The target was a polymer-forming cytoskeletal protein from Alphaproteobacteria.

Target sequence: MKFMLLTAAAATALIGESALAQSRSVDMSGIVVDWSGDVEGNGEFSAAAIDVDGSFGGNLVLSGAAIDARARVGGRLSADGGAIDFEGAVSGPAEFNGGAVDIEASFGDHVEINAGALGVDRDSVFAGDVDIAAGALHFSGRVEGRLMAEVGDAEFDGVAVGPIEISAERRRGMFNRRDRSEITIAGQIQQGGSVCAHEVIFESGAEVTGTLTVTADEMPEYPAGFDSSNIRFVERDGESCR

Starting minibinder sequence: SKVDEELVEIMKKIVEKVEKGEVDEELIEKMMELAKKYSAEELSDASFEVNSEGYPYEVSERLFDVYFEVKKLLKQ

All structures and outcomes below were computed predictions, and none came from a laboratory measurement.

## Candidate 1: A35F

In the starting design, A35 on binder helix 2 only grazed target I31 and A48. With A35F, predicted binding improved. The phenylalanine packed on target A48 and A65, probably covering a flat, nonpolar patch that alanine could hardly reach. Elsewhere, binder Y57 gained contact with target A117 and A136, while binder Y55 lost its hydrogen bonds to the backbone of target G99 and A100. This candidate became the parent, the best design so far and the basis for further replacements.

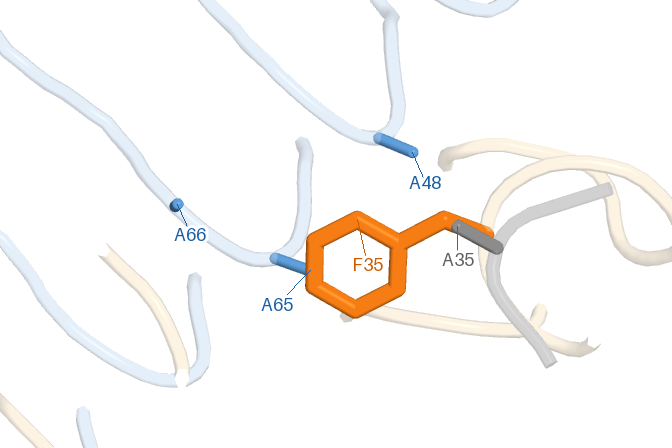
A35F near target A48, A65 and A66, with the old side chain gray, the new one orange and target residues blue. In every panel, a dashed line is a polar contact in that particular model; the discussion ignores those that don't recur across predictions.

## Candidate 2: A40Y and Y55N

A40 on binder helix 3 rested on target S46 and A47, while the binder's loop residue Y55 now had no stable target contact. In the A40Y/Y55N variant, the predicted interaction was greatly weakened. No reliable pose emerged, and either replacement could have been responsible. The parent was kept.

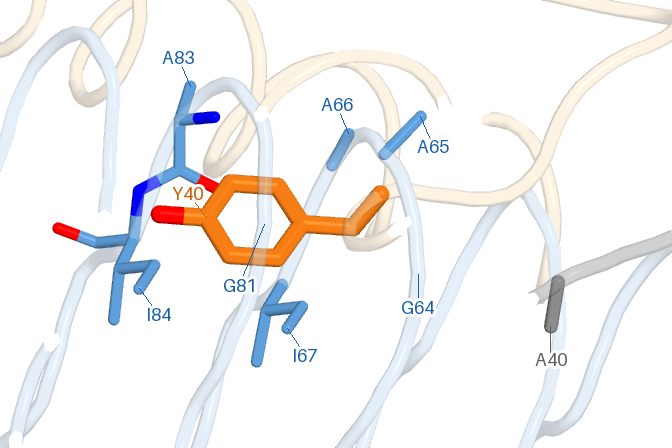
A40Y overlaid on the parent's pose, near target G64, A65 and G81.

## Candidate 3: A40Y

A40Y was next tested alone, again replacing the alanine that lay against target S46 and A47. Predicted binding was sharply diminished, and the parent stayed. The binder could not be placed with confidence, so this replacement was enough to do the damage without Y55N. The two surfaces probably lay too close here to admit an aromatic ring.

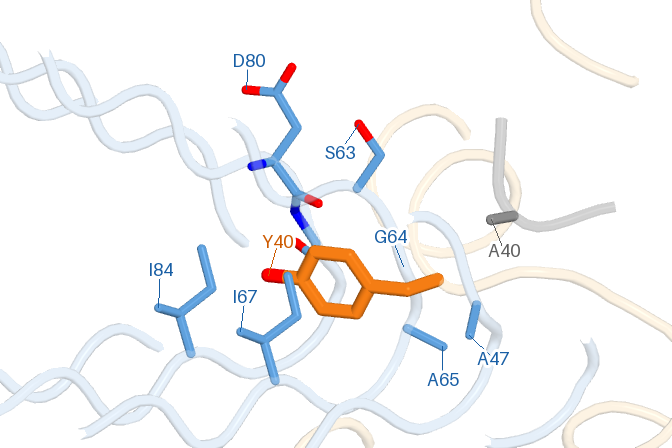
A40Y overlaid on the parent's pose, near target A47, S63 and G64.

## Candidate 4: A40T and F64I

This candidate combined A40T, beside target S46 and A47, with F64I on binder helix 4, where the phenylalanine covered target A83, D85, A100 and D102. It ranked below the parent for predicted binding and was dropped.

T40 touched target S63 and G64 instead, and I64 retained only A100 and D102. Binder S44 lost target D80, and binder N51 lost hydrogen bonds to the target backbone. New contacts from binder helix 1 to the target loop at M174, F175 and R177 did not compensate. The branched threonine may have nudged helix 3 aside, although its effect could not be separated from that of F64I.

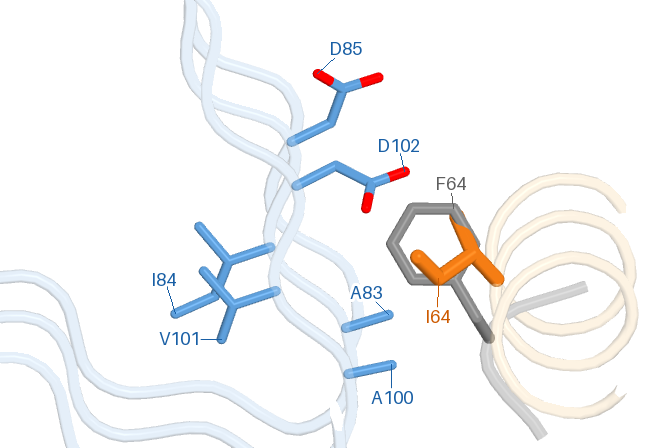
F64I near target A83, D85, A100 and D102.

## Candidate 5: F35A and K71F

F35A removed the ring lying on target A48 and A65. K71F, on binder helix 4, replaced a lysine that packed on target A49 and A66 and formed a salt bridge with D51. Together they weakened predicted binding severely, and neither was kept.

A35 only brushed target A48, while F71 touched A49, I50, D51 and A66 without the salt bridge. The pose shifted, and the binder lost contacts with target S46, D80 and N97. Undoing the earlier gain at position 35 probably contributed, but the share due to K71F was unknown.

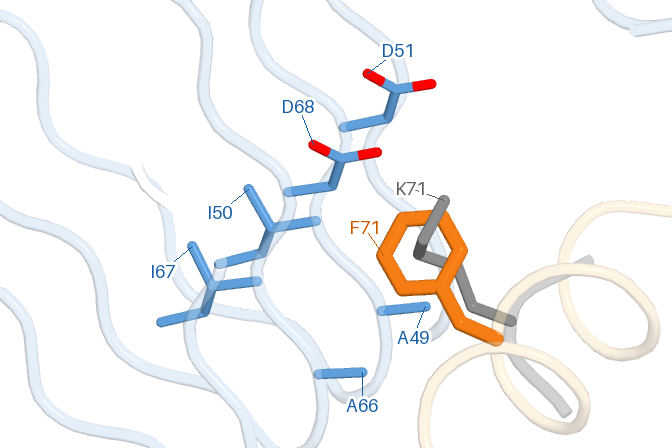
K71F near target A49, I50, D51 and A66.

## Candidate 6: A40Y and S60L

Here A40Y, next to target S46 and A47, was paired with S60L on binder helix 4, where the serine touched target A117. The variant lost heavily to the parent on predicted affinity and was discarded. It had no dependable pose. Since A40Y had done the same alone, the result showed only that S60L did not rescue it.

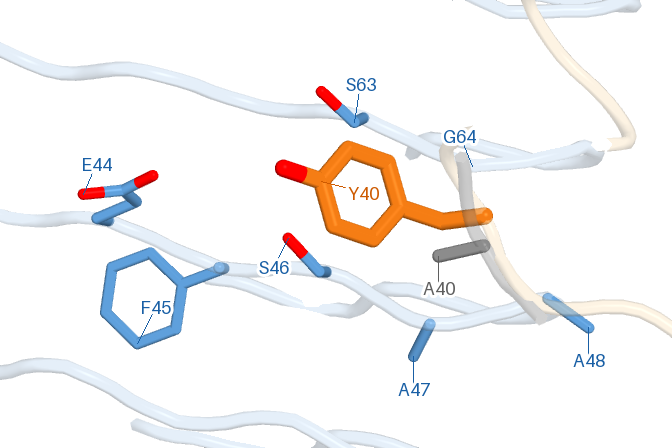
A40Y overlaid on the parent's pose, near target S46, A47 and S63.

## Candidate 7: L74G

L74, near the end of binder helix 4, made only slight contact with target V32. With L74G, predicted binding deteriorated sharply, so the leucine stayed. No convincing pose was found, which the loss of so light a contact hardly explained. Glycine favors helices poorly and leaves a gap where leucine was, so the binder's own structure may have suffered.

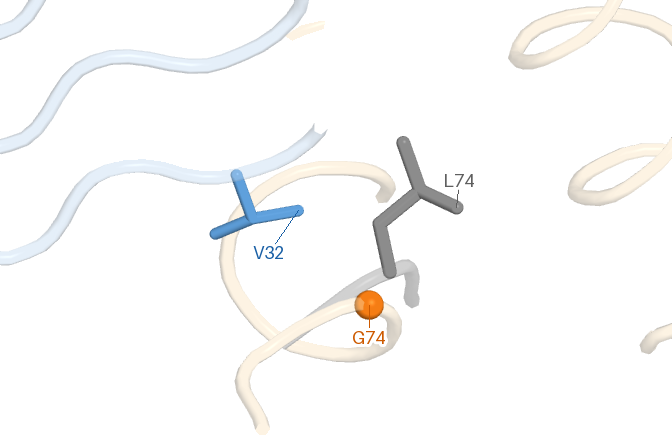
L74G near target V32.

## Candidate 8: L63F

L63 on binder helix 4 had no consistent contact with the target. In the L63F variant, the modelled interaction was much weaker, and the parent was retained. The pose was uncertain, and target contacts offered no explanation. The larger ring may have disturbed the packing between the binder's helices.

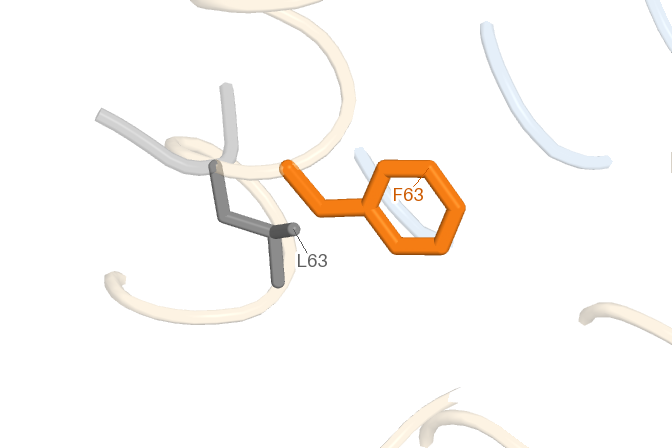
L63F overlaid on the parent's pose, with no target residue close enough to be drawn.

## Candidate 9: F35R

F35R put an arginine in place of the binder ring that covered target A48 and A65. Predicted binding was greatly diminished, with no trustworthy pose, and F35 was kept. Alanine methyl groups offer a charge no partner, so the patch probably needed a nonpolar side chain as well as a long enough one.

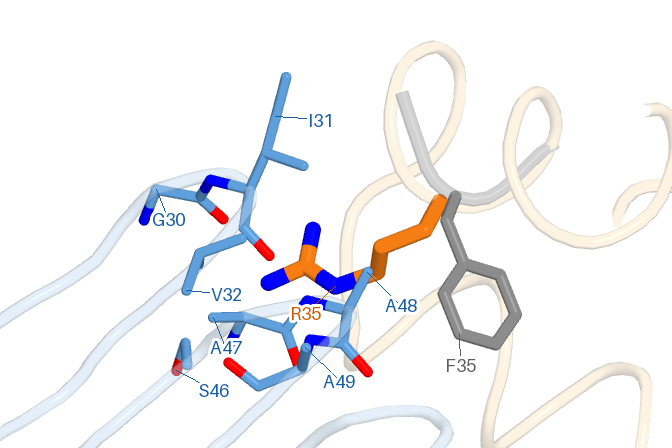
F35R overlaid on the parent's pose, near target I31, A47, A48 and A49.

## Candidate 10: S44E and K75R

S44 on binder helix 3 touched target S63 and D80, and K75 on helix 4 formed salt bridges with target D34 and D51. The S44E/K75R variant ranked far below the parent for predicted binding and was set aside. Its placement was unresolved. A glutamate beside target D80 could have brought both crowding and charge repulsion, whereas arginine preserved the charge at 75, but neither replacement was tested alone.

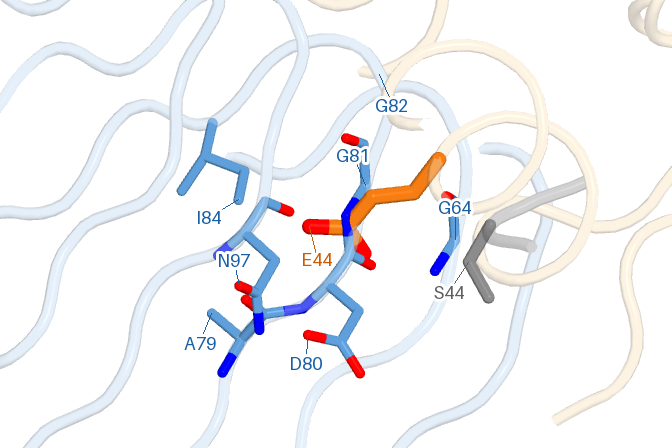
S44E overlaid on the parent's pose, near target D80, G81 and N97.

## Candidate 11: Y55F

Y55F removed the hydroxyl from the binder's loop tyrosine, which had no lasting target contact in the parent. It improved predicted binding, and this candidate became the parent.

F55 packed on target G99, G116, A117 and F175, and its backbone formed a hydrogen bond with that of G116. Glycines leave a surface open to a flat ring, which probably settled there more easily without a polar tip to bury. Binder S60 lost target A117, while binder K12, V15 and E19 engaged target M174, F175 and R177, respectively.

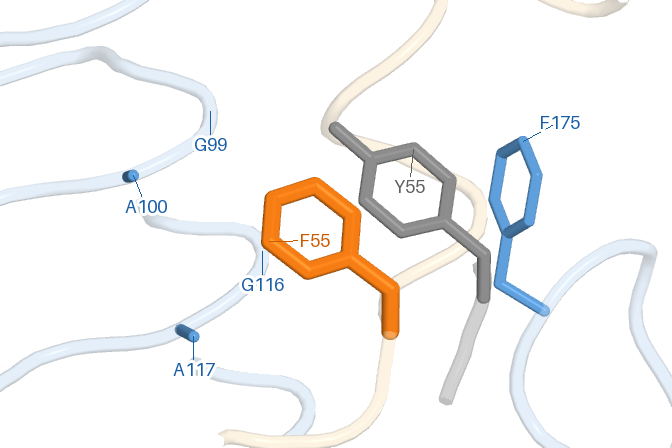
Y55F near target G99, G116, A117 and F175.

## Candidate 12: A40S

A40S added a hydroxyl to the binder alanine facing target S46 and A47. The variant lost to the parent on predicted affinity and was not carried forward. Serine touched the same residues, so the contacts did not explain the drop. Burying a polar group, or serine's weaker preference for helices, may have been the cost.

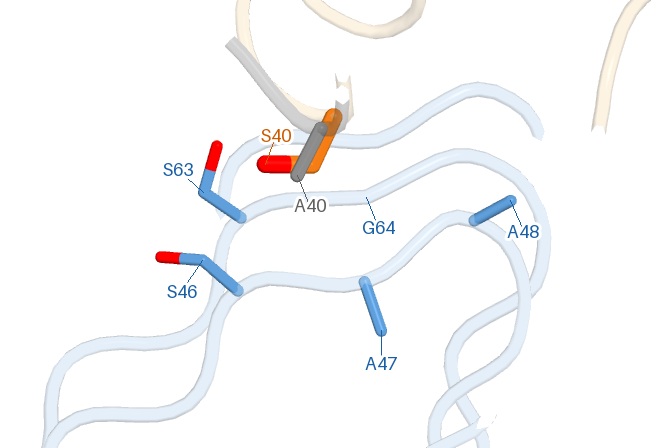
A40S near target S46, A47 and A48.

## Candidate 13: L43V and Y67D

L43 on binder helix 3 packed on target A48 and A65, and Y67 on helix 4 lay across target A65, A66, G82 and A83. With L43V and Y67D, predicted binding deteriorated badly, leaving the parent in place. No reliable pose remained. Both replacements probably withdrew cover from the alanine-rich surface, and aspartate added a charge there, but their separate effects were unknown.

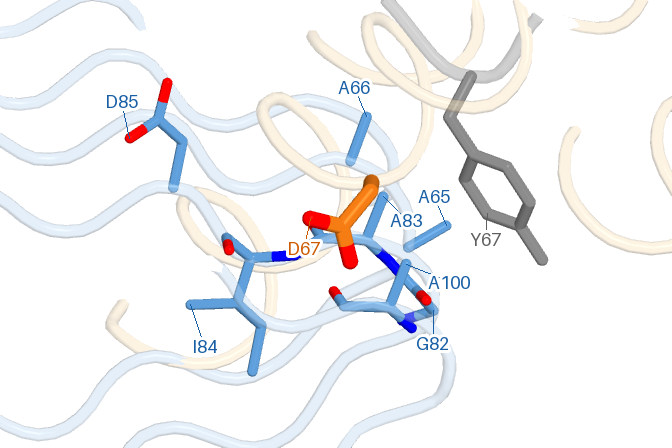
Y67D overlaid on the parent's pose, near target A65, A66, G82 and A83.

## Candidate 14: K71Q

Binder K71 lay along target A49 and A66 and paired with D51. In the K71Q variant, the predicted interaction was greatly weakened, and the lysine was retained. The binder had no well-defined placement. Glutamine could not form the salt bridge and also brought a polar amide close to the alanines, and either feature might have mattered.

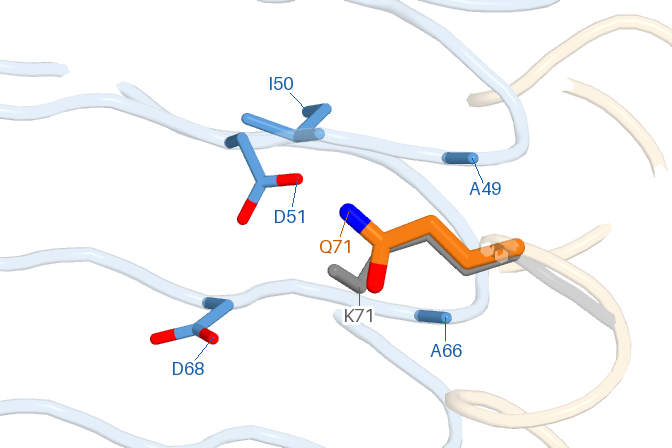
K71Q overlaid on the parent's pose, near target A49, D51 and A66.

## Candidate 15: F48Y and F64K

F48 on binder helix 3 touched target N97 and N114, while binder F64 spread over target A83, I84, D85, A100, V101 and D102. With F48Y and F64K, predicted binding was enhanced, and both passed into the new parent.

Y48 kept only target N97. K64 gave up most of the ring's packing but formed a salt bridge with target D102, and binder K12 gained target F175. A positive charge plausibly suited this acidic stretch better than a ring did, though the gain belonged to the two replacements together.

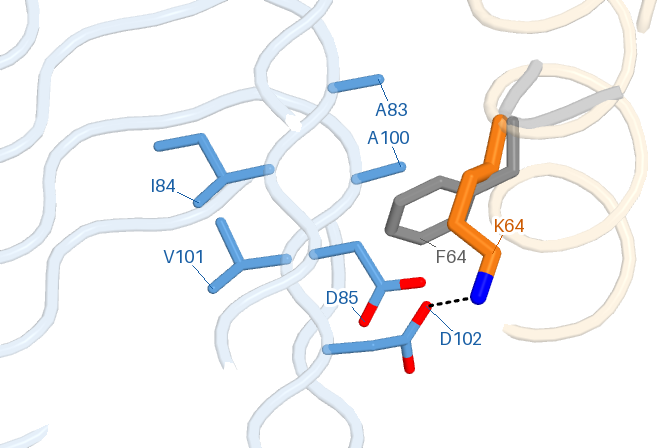
F64K near target A83, D85, A100 and D102.

## Candidate 16: F35Y, L74E and K75R

Binder F35 covered target A48, A65 and A66, L74 grazed target I31 and V32, and K75 touched target V32 and paired with D34 and D51. The F35Y/L74E/K75R variant ranked far below the parent for predicted binding and was rejected. No credible pose emerged. A hydroxyl on the alanine patch or a glutamate near the target's aspartates could have been costly, and K75R again could not be judged separately.

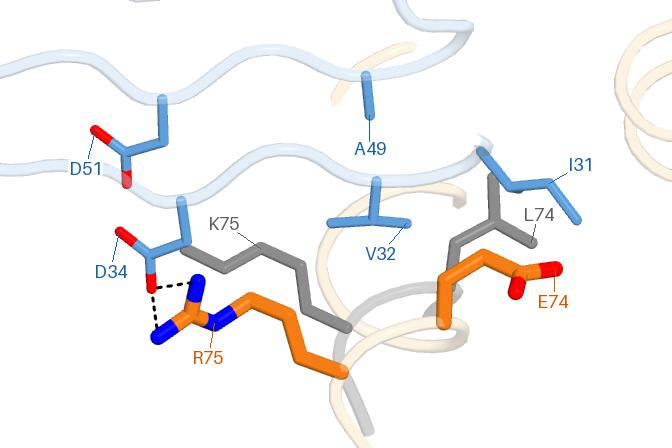
K75R and L74E near target I31, V32, D34 and D51.

## Candidate 17: A40P, S60G and K71M

Binder A40 rested on target S46 and A47, S60 lightly touched target A100, V101 and A117, and K71 packed on target A49 and A66 while pairing with D51. Together, A40P, S60G and K71M improved predicted binding, and all were kept.

P40 held the same contacts as alanine, and G60 still skimmed target A100 and A117. M71 stayed on target A49 and A66 without the salt bridge. Binder K64 gained target A83, while binder V50 and K75 lost some packing.

Proline is compact, nonpolar and often tolerated near the start of a helix, which may explain its fit. The salt bridge at 71 proved dispensable in this combination, suggesting that glutamine's problem had been its polarity beside the alanines. No single replacement could be credited with the gain.

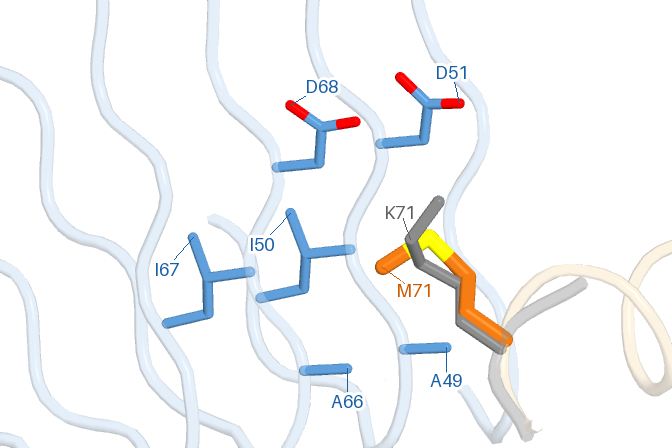
K71M near target A49, D51 and A66.

## What the predictions favored

Candidate 17 was the best design overall, with a confidently modelled interface and far better predicted binding than the start. It carried A35F, A40P, F48Y, Y55F, S60G, F64K and K71M.

Final sequence: SKVDEELVEIMKKIVEKVEKGEVDEELIEKMMELFKKYSPEELSDASYEVNSEGFPYEVGERLKDVYFEVMKLLKQ

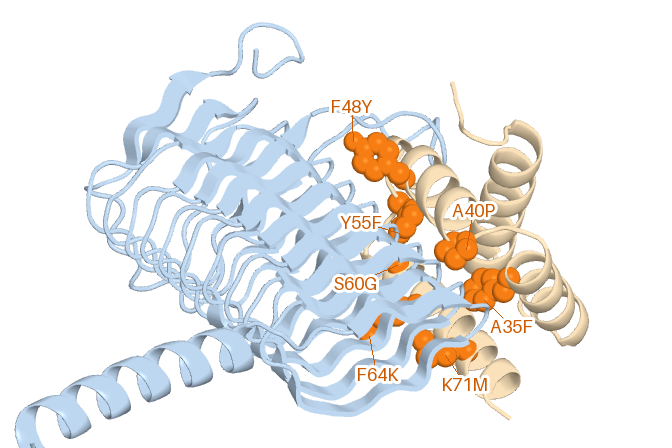
The whole final complex, with the target pale blue, the binder pale orange and side chains that differ from the start shown as orange spheres.

The predictions favored broad, largely nonpolar side chains over the target's alanines and glycines. Binder F35, L43, Y67, F68 and M71 covered the surface around target A48, A49, A65, A66 and A83, while binder F55 lay on target G99, G116 and A117. The phenylalanines at 35 and 55 had the clearest support, because each improved predicted binding alone.

Where aspartates bordered that surface, the favored design offered lysines, with K64 meeting target D85 and D102 and K75 meeting target D34 and D51. Binder position 40, close against target S46 and A47, was best served by a compact nonpolar residue, alanine or proline.

The predictions argued against bulk or a hydroxyl at binder position 40, arginine at 35 and glutamine at 71. Less certainly, they disfavored acidic replacements at binder positions 44, 67 and 74. They also favored keeping binder L63 and L74, which had little or no contact with the target but may have held the binder in shape.